# Side-chain chemistry at an antibody interface with very short patch repair endonuclease

A surface that mixes lysines, polar amides and hydrophobic side chains poses a problem of balance: a binder must cover the nonpolar groups without stranding charges or hydrogen-bonding groups away from water. The site considered here, on bacterial very short patch repair endonuclease, spreads this mixture across helices, strands and loops.

Target sequence: MSSEVMHKVSEQRSRNMSAIKSKNTKPEIAVRKLLHSMGYRFRLHRKDLPGSPDIVLPKYKTVIFVHGCFWHRHENCKYASTPKTRKEFWESKFKANVKRDKEIQKKIKNIGWQSVVIWECQIKDEQFLNKLISNFL

Starting antibody Fv: VH: EVQLVQSGAEVKKPGESLKISCKGSGYDFDVGYIGWVRQMPGKGLEWMGIIRPGISRTRYSPSFQGQVTISADKSITTAYLQWSSLKASDTAMYYCARYPLVGLAGSQHWGQGTLVTVSS VL: DIVMTQTPLSSPVTLGQPASISCRSSQSPIILNGKYQFYWLQQRPGQPPRLLIYEASSRASGVPDRFSGSGAGTDFTLKISRVEAEDVGVYYCMQNDIGIYTFGGGTKVEIK

Predicted structure:
């Protein structure tokens, strides 16, 4: 397979993965539905805030990030497995993601807002989500 | 500099009402939480409840639900703890504590305490 | 209901010697933003409590580096590497379960 074909396939896969992660994912929709049913007003994907948070609640000076456990390295989570092939590639990518996430959270904190991370594995625990949203907001 | 200044000591009789205060300064009062903590003489700390003054939302420990009222007045950056009818068992030191937003946990401040004595 | 059990209840320590305080929780503290919602407080005689450690292992501002926190799951430890006279007081563990706080029973550190 030519180098040009492999590169083109890699770019298309990368764009597809990015589009999937940046669009209305099932975890994001679940969180939005819950917030709406609880009567919260929110905005989506504000680009004027650090990290372009998935959900923004200005009344509470709070942003919510809905993180995939694999990509954002949810600690002690079975869905945050480490691929057995291309270890150096994945370790570098994960380290960069974790670093970026921490920097974004620090920037949000510095403007007097709080950031909340909801992990994809937590979406199925409705009692946990209700408790988190009711107390955090 | 963040400061929490509580109202002075109180001597009350059973059945009387009481409202004690915690005035915050040096931070945005609408951001974060004010919690109330009881410490009975010679005993440990007991969490009573919290308020998020920016939206007037309260949460109570089950042990204190219905026993006290937590409130705040944003215009004077003051939180309150009040009883409608004091009991002798309410004799304790009461502290207010400021918690930043849950995601900003490294900055916690405490008031100096208010001693409440309830006796016949 | 979350129960936080501290051991020992009292820790008499010779000046300059280490002290170690354990806290066991009936429920693992919640993790928010990758950090345990678990704290250590110090209450010196006649004073309000003050924050020593947050997120299980991070020292609060102005806290000497002889204080360190560690732990995971349900078991957490506060260590004082060399006890000084000013360290006399009662130490409390605390966890935050999304706006509901629970204290341990306290450990008294005193100079023998």
């Amino acid at each position: 397979m030519s180098s040009e074909v492999m590169h083109k396939v890699s770019e298309q896969r990368s764009r597809n993965m990015s589009a999937i992660k940046s669009k209305n994912t099932k975890p994001e929709i679940a969180v939005r539905k819950l917030l709406h049913s609880m009567g919260y007003r929110f905005r989506l994907h504000r680009k004027d805030l650090p990290g372009s948070p998935d959900i923004v609640l200005p009344k509470y000076k709070t942003v919510i990030f809905v993180h995939g456990c694999f990509w954002h390295r949810h600690e002690n989570c079975k869905y945050a497995s480490t691929p057995k092939t291309r270890k150096e590639f994945w370790e570098s990518k994960f380290k960069a993601n974790v670093k970026r996430d921490k920097e974004i959270q620090k920037k949000i904190k510095n403007i007097g807002w709080q950031s909340v991370v909801i992990w994809e594995c937590q979406i199925k625990d409705e009692q946990f989500l209700n408790k988190l949203i009711s107390n955090f907001l | 500099e963040v400061q929490l200044v509580q109202s002075g000591a109180e001597v009350k009789k059973p059945g009387e009402s009481l409202k004690i205060s915690c005035k915050g300064s040096g931070y945005d009062f609408d951001v974060g939480y004010i919690g109330w903590v009881r410490q009975m003489p010679g005993k440990g700390l007991e969490w009573m409840g919290i308020i998020r003054p920016g939206i007037s939302r309260t949460r109570y420990s089950p042990s204190f639900q219905g026993q006290v009222t937590i409130s705040a007045d944003k215009s004077i950056t003051t939180a309150y703890l009040q009883w409608s009818s004091l009991k002798a068992s309410d004799t304790a030191m009461y502290y207010c504590a400021r918690y930043p937003l849950v995601g900003l946990a490294g900055s916690q401040h405490w008031g100096q305490g208010t001693l409440v004595t309830v006796s016949s | 209901d979350i129960v936080m059990t501290q051991t020992p209840l009292s820790s008499p320590v010779t000046l300059g010697q280490p002290a170690s305080i354990s806290c066991r929780s009936s429920q693992s503290p919640i993790i928010l933003n990758g950090k345990y919602q678990f704290y250590w407080l110090q209450q010196r005689p006649g004073q309000p409590p003050r924050l020593l450690i947050y997120e299980a292992s991070s020292r609060a501002s102005g806290v000497p580096d002889r204080f360190s926190g560690s732990g995971a799951g349900t078991d957490f430890t506060l260590k004082i590497s060399r006890v000084e006279a000013e360290d006399v007081g009662v130490y409390y563990c605390m966890q935050n379960d999304i706006g509901i706080y629970t204290f341990g029973g306290g450990t008294k550190v005193e100079i023998k």

The prefixes H: and L: mark the binder's heavy and light chains, target residues carry no prefix, and numbering is sequential along each chain. All structures and changes in binding are computed, not measured. Each trial edits the reference, the best design so far, which is initially the starting Fv.

## 1. H:D28→S

Predicted affinity is lower with H:D28→S. The aspartate, in CDR-H1, forms a salt bridge with K61, whereas the variant has no reliable bound pose. Serine is shorter and neutral, so loss of the charge pair is a likely cause.

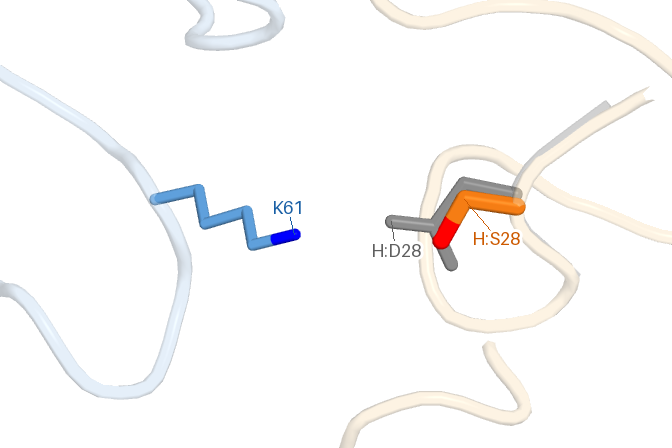
H:D28→S overlaid on the reference pose, with the old side chain gray, the new one orange and target K61 blue. These views use one predicted model apiece and draw its polar contacts as dashes; the text follows the consensus of the predictions, so the two can differ.

## 2. L:G34→N

In CDR-L1, L:G34→N is predicted to be damaging. The glycine has no consistent target contact, yet the asparagine variant cannot be placed with confidence. Contacts do not explain this; the loop may need a backbone conformation that glycine adopts more easily.

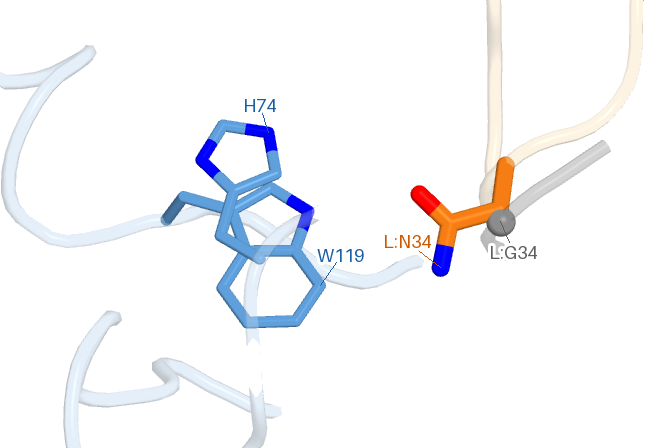
L:G34→N with target H74 and W119.

## 3. H:R59→P

H:R59→P lowers predicted affinity. This CDR-H2 arginine has no stable partner on the target, but proline leaves the binding mode uncertain. Proline restricts the backbone and removes its amide hydrogen, which may disturb the binder's own structure.

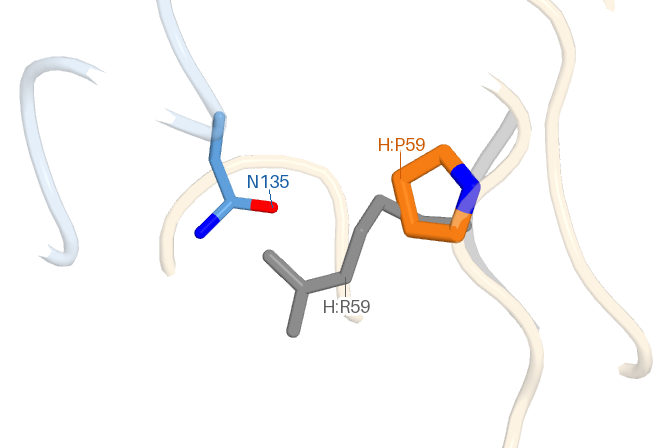
H:R59→P overlaid on the reference pose, with target N135.

## 4. L:G99→M

The L:G99→M variant has lower predicted affinity. Glycine in CDR-L3 only grazes N135, and with methionine no dependable pose emerges. There may be too little room for a long side chain, or the loop may rely on glycine's flexibility.

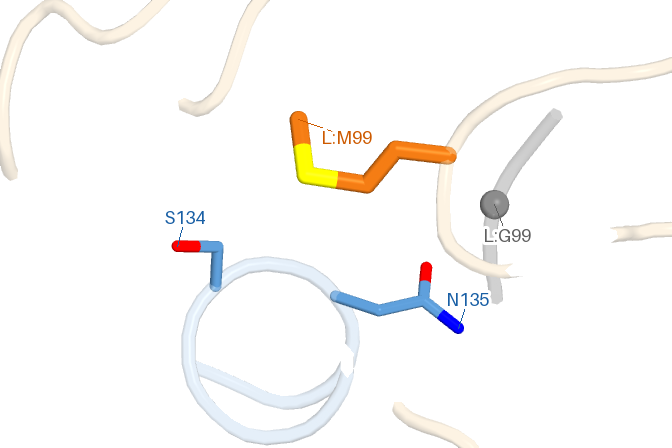
L:G99→M with target S134 and N135.

## 5. H:L104→Q

With H:L104→Q, predicted affinity is much higher, and the variant becomes the reference. Both residues at this CDR-H3 position rest against K109, but elsewhere H:V102 now meets V116 and L:I30 meets L132. Glutamine can lie along a lysine's hydrocarbon stem while offering an amide to polar surroundings, which may let the interface settle more closely.

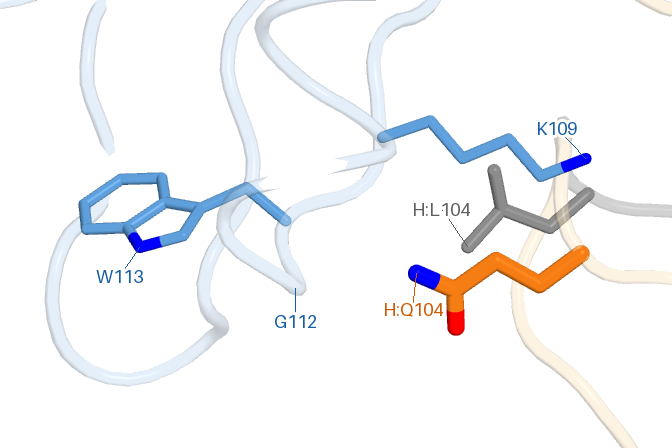
H:L104→Q with target K109, G112 and W113.

## 6. L:N33→I

L:N33→I is predicted to be severely damaging. The CDR-L1 asparagine hydrogen-bonds to the backbone of S115 and V117; the isoleucine variant lacks a credible pose. An amide can both donate to and accept from an exposed strand, a role that a hydrocarbon cannot fill, and this probably accounts for the loss.

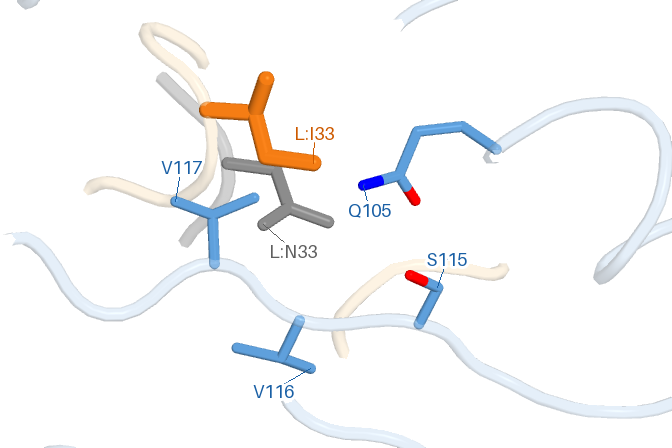
L:N33→I overlaid on the reference pose, with target Q105, S115, V116 and V117.

## 7. H:I55→Q

Predicted affinity is essentially unchanged by H:I55→Q, and the reference stands. In CDR-H2, isoleucine lies against K59 and Y60, while glutamine contacts Y40 and Y60 and hydrogen-bonds to the latter. The new bond may be offset by the cost of desolvating the amide, or by H:Q104 losing contact with K109.

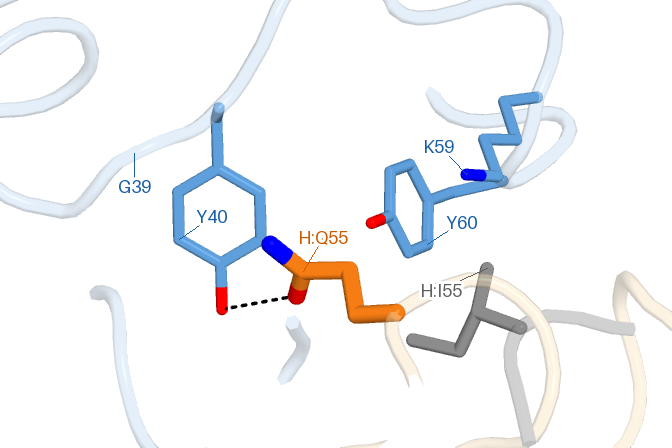
H:I55→Q with target Y40, K59 and Y60.

## 8. H:Y33→F

H:Y33→F is predicted to be tolerated, without benefit, and is not kept. The CDR-H1 tyrosine only brushes N135 in the reference, whereas phenylalanine packs against F136 and L137. Contacts form between H:D30 and K59, H:V31 and Y60, and H:I55 and Y40, but H:Q104 leaves K109 and L:I98 leaves S134. Removing the hydroxyl appears merely to redistribute packing.

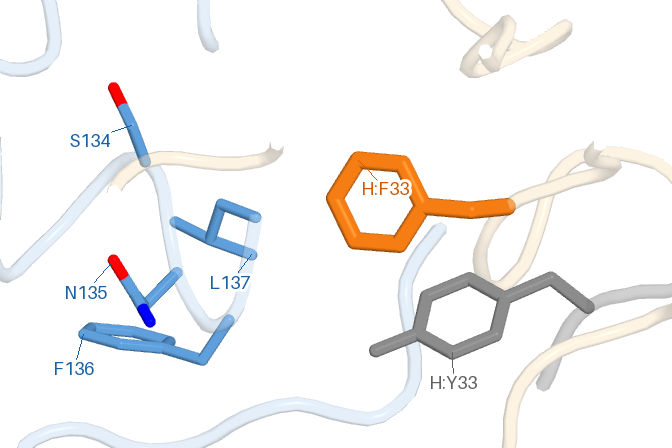
H:Y33→F with target N135, F136 and L137.

## 9. L:L32→I

Predicted affinity is higher with L:L32→I, which is carried forward. This CDR-L1 position keeps N135 and F136 as partners but exchanges L132 for V116, while H:R57 loses a hydrogen bond to Y40. Since the two side chains are isomers, the gain probably reflects how their branching fits the hydrophobic patch.

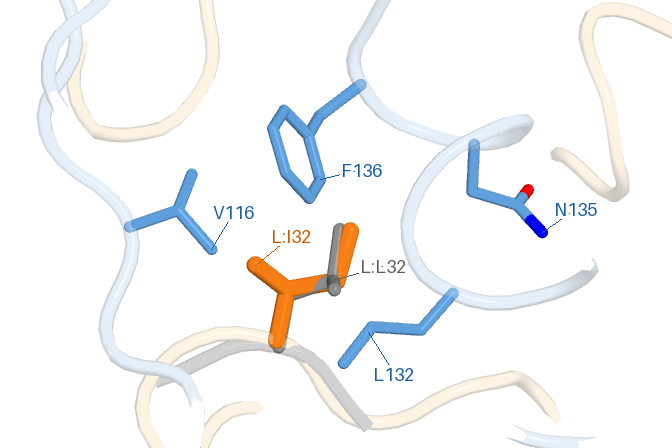
L:L32→I with target V116, L132, N135 and F136.

## 10. H:G103→W

H:G103→W gives much lower predicted affinity. The CDR-H3 glycine's backbone hydrogen-bonds to K109; with tryptophan, the bond shifts to Q114, against which the residue also packs. H:Y33 and H:Q104 lose their bonds to the backbone of L137 and W113, respectively, and L:I32 loses V116. The bulky indole seems to dislodge several loops at once.

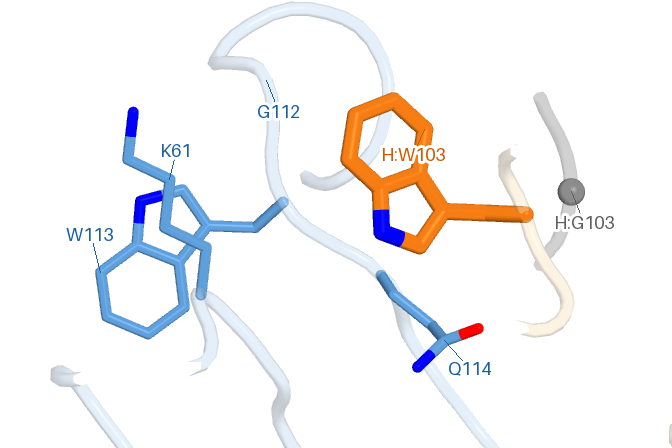
H:G103→W with target K61, G112, W113 and Q114.

## 11. H:V102→I

The edit H:V102→I is predicted to be neutral, so valine stays. Both residues contact Q114 and F136 from CDR-H3 and bond to Q114 through their backbone. Isoleucine also reaches V116, but L:N33 loses its contact there, suggesting that the extra carbon trades one contact for another.

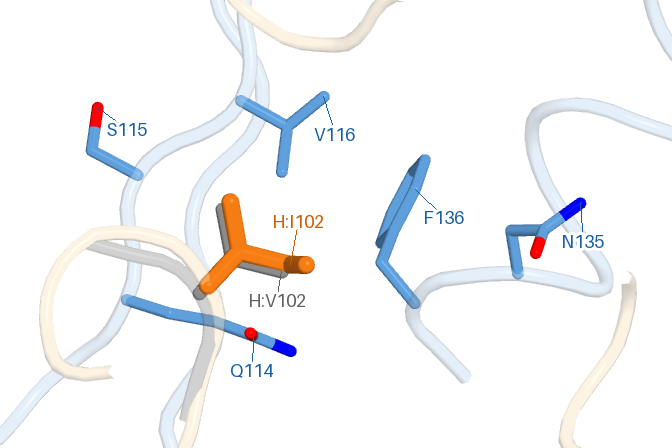
H:V102→I with target Q114, V116 and F136.

## 12. H:L101→H

Predicted affinity falls sharply with H:L101→H. The CDR-H3 leucine sits against Q114, and the histidine variant has no well-defined pose. Although Q114 is polar, a flexible aliphatic neighbor may fit it better than a flat, polar ring.

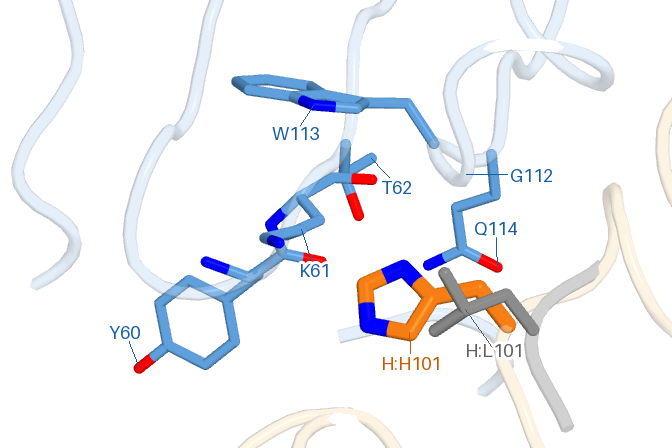
H:L101→H overlaid on the reference pose, with target K61, W113 and Q114.

## 13. L:D97→Y

L:D97→Y is predicted to be advantageous and enters the reference. In CDR-L3, a salt bridge to K131 gives way to glancing contact with K131 and N135. Hydrogen bonds appear from H:R57 to Y40, H:R59 to the S134 backbone and L:N96 to the N135 backbone, although L:I30 loses K131 and L132, and L:N33 loses V116. The benefit may therefore be indirect; exposed salt bridges often contribute little because water competes for both charges.

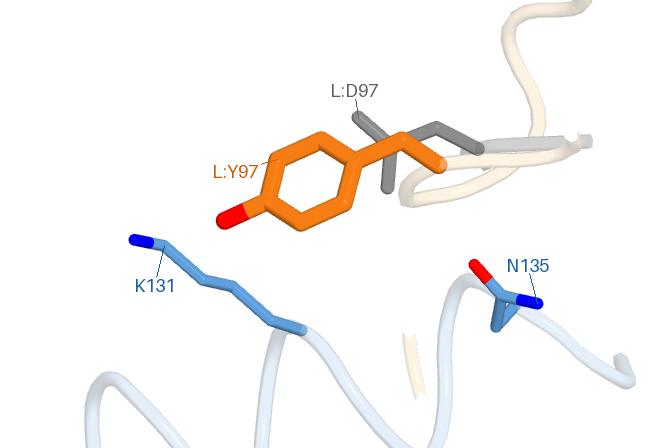
L:D97→Y with target K131 and N135.

## 14. H:I55→Y

H:I55→Y leaves predicted affinity about the same and is not adopted. Tyrosine keeps the isoleucine's contact with Y60 and swaps K59 for Y40, while H:R52 replaces H:R57 in bonding to the L137 backbone. Together with the glutamine result, this suggests a permissive position.

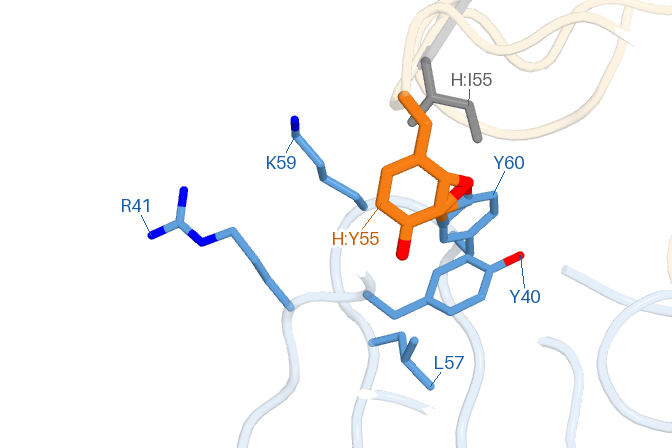
H:I55→Y with target Y40, K59 and Y60.

## 15. L:I30→L

Predicted affinity is lower with L:I30→L. Both isomers lie against N135 from CDR-L1, so the contacts offer no explanation for the difference.

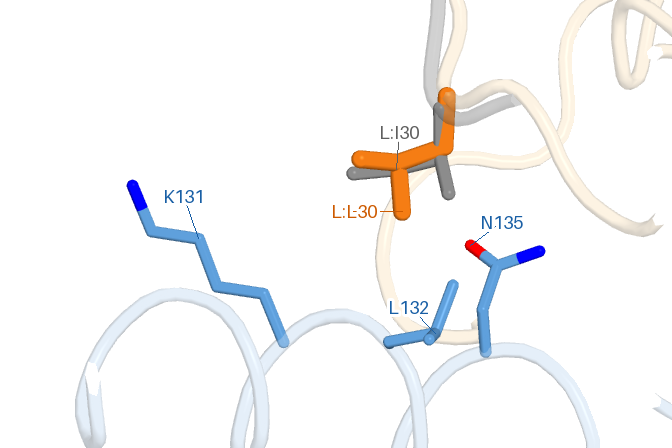
L:I30→L with target K131, L132 and N135.

## 16. L:I98→A

L:I98→A raises predicted affinity and is retained. Alanine preserves this CDR-L3 position's packing against K131 and its backbone hydrogen bond to N135. Meanwhile H:V102 regains V116, and L:I30 regains K131 and L132. The smaller side chain may allow neighboring loops to approach more closely.

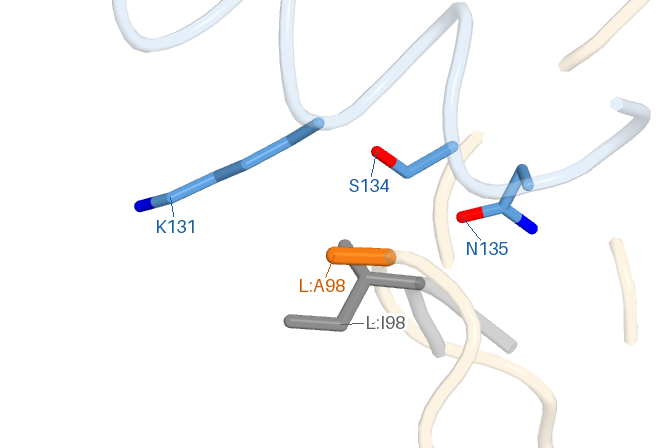
L:I98→A with target K131, S134 and N135.

## 17. L:I30→L

On the reference containing L:A98, L:I30→L is predicted to be tolerated but brings no gain, and isoleucine stays. Leucine adds F128 to the existing contacts with K131, L132 and N135. However, L:I32 loses L132 and F136, and the L:N96 backbone loses its bond to N135, possibly cancelling the addition. The contrast with trial 15 suggests that this edit's effect depends on its surroundings.

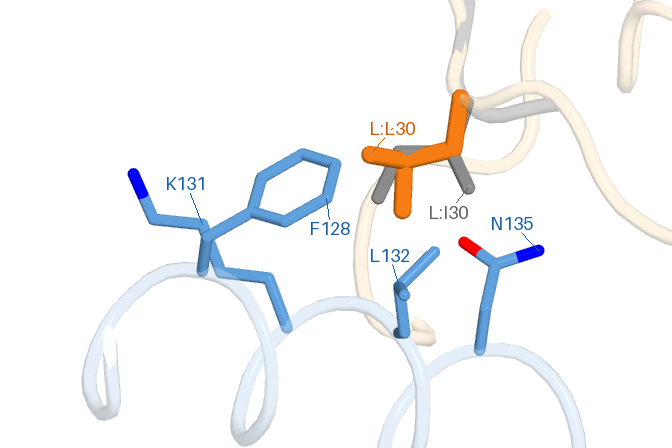
L:I30→L with target F128, K131, L132 and N135.

## The resulting design and the preferences of the site

The best design combines H:L104→Q/L:L32→I/L:D97→Y/L:I98→A. Its predicted affinity is much higher than that of the starting Fv, and its interface is modelled with confidence.

Final sequence: VH: EVQLVQSGAEVKKPGESLKISCKGSGYDFDVGYIGWVRQMPGKGLEWMGIIRPGISRTRYSPSFQGQVTISADKSITTAYLQWSSLKASDTAMYYCARYPLVGQAGSQHWGQGTLVTVSS VL: DIVMTQTPLSSPVTLGQPASISCRSSQSPIIINGKYQFYWLQQRPGQPPRLLIYEASSRASGVPDRFSGSGAGTDFTLKISRVEAEDVGVYYCMQNYAGIYTFGGGTKVEIK

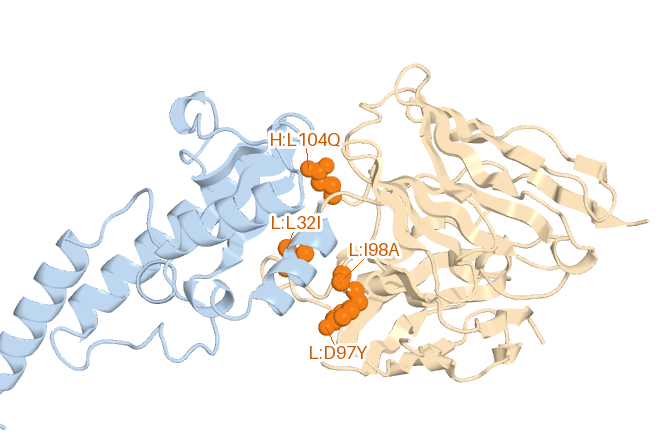
The whole final complex, with the target pale blue, the binder pale orange and side chains that differ from the start as orange spheres.

Along the target segment from W113 to V117, the predictions favor amides that bond to the backbone: asparagine at L:33 for S115 and V117, and glutamine at H:104 for W113. Aliphatic residues complete this surface, with leucine at H:101 against Q114 and valine or isoleucine at H:102.

Over the helix bearing K131, L132, N135 and F136, they favor isoleucine at L:32 and L:30, although leucine can match it at L:30 in one context. Alanine at L:98 suffices for the backbone bond to N135, and tyrosine is preferred to aspartate at L:97 despite the adjacent lysine. H:55 accepts aliphatic, amide or aromatic side chains near Y60, and H:33 accepts tyrosine or phenylalanine.

The predictions argue against a hydrocarbon at L:33, histidine at H:101, proline at H:59 and the larger residues tried in place of L:G34, L:G99 and H:G103. Aspartate is favored over serine at H:28, although its salt bridge is absent from the final interface. Overall, they favor backbone hydrogen bonds and closely fitted aliphatic packing, presented by loops that keep these glycines.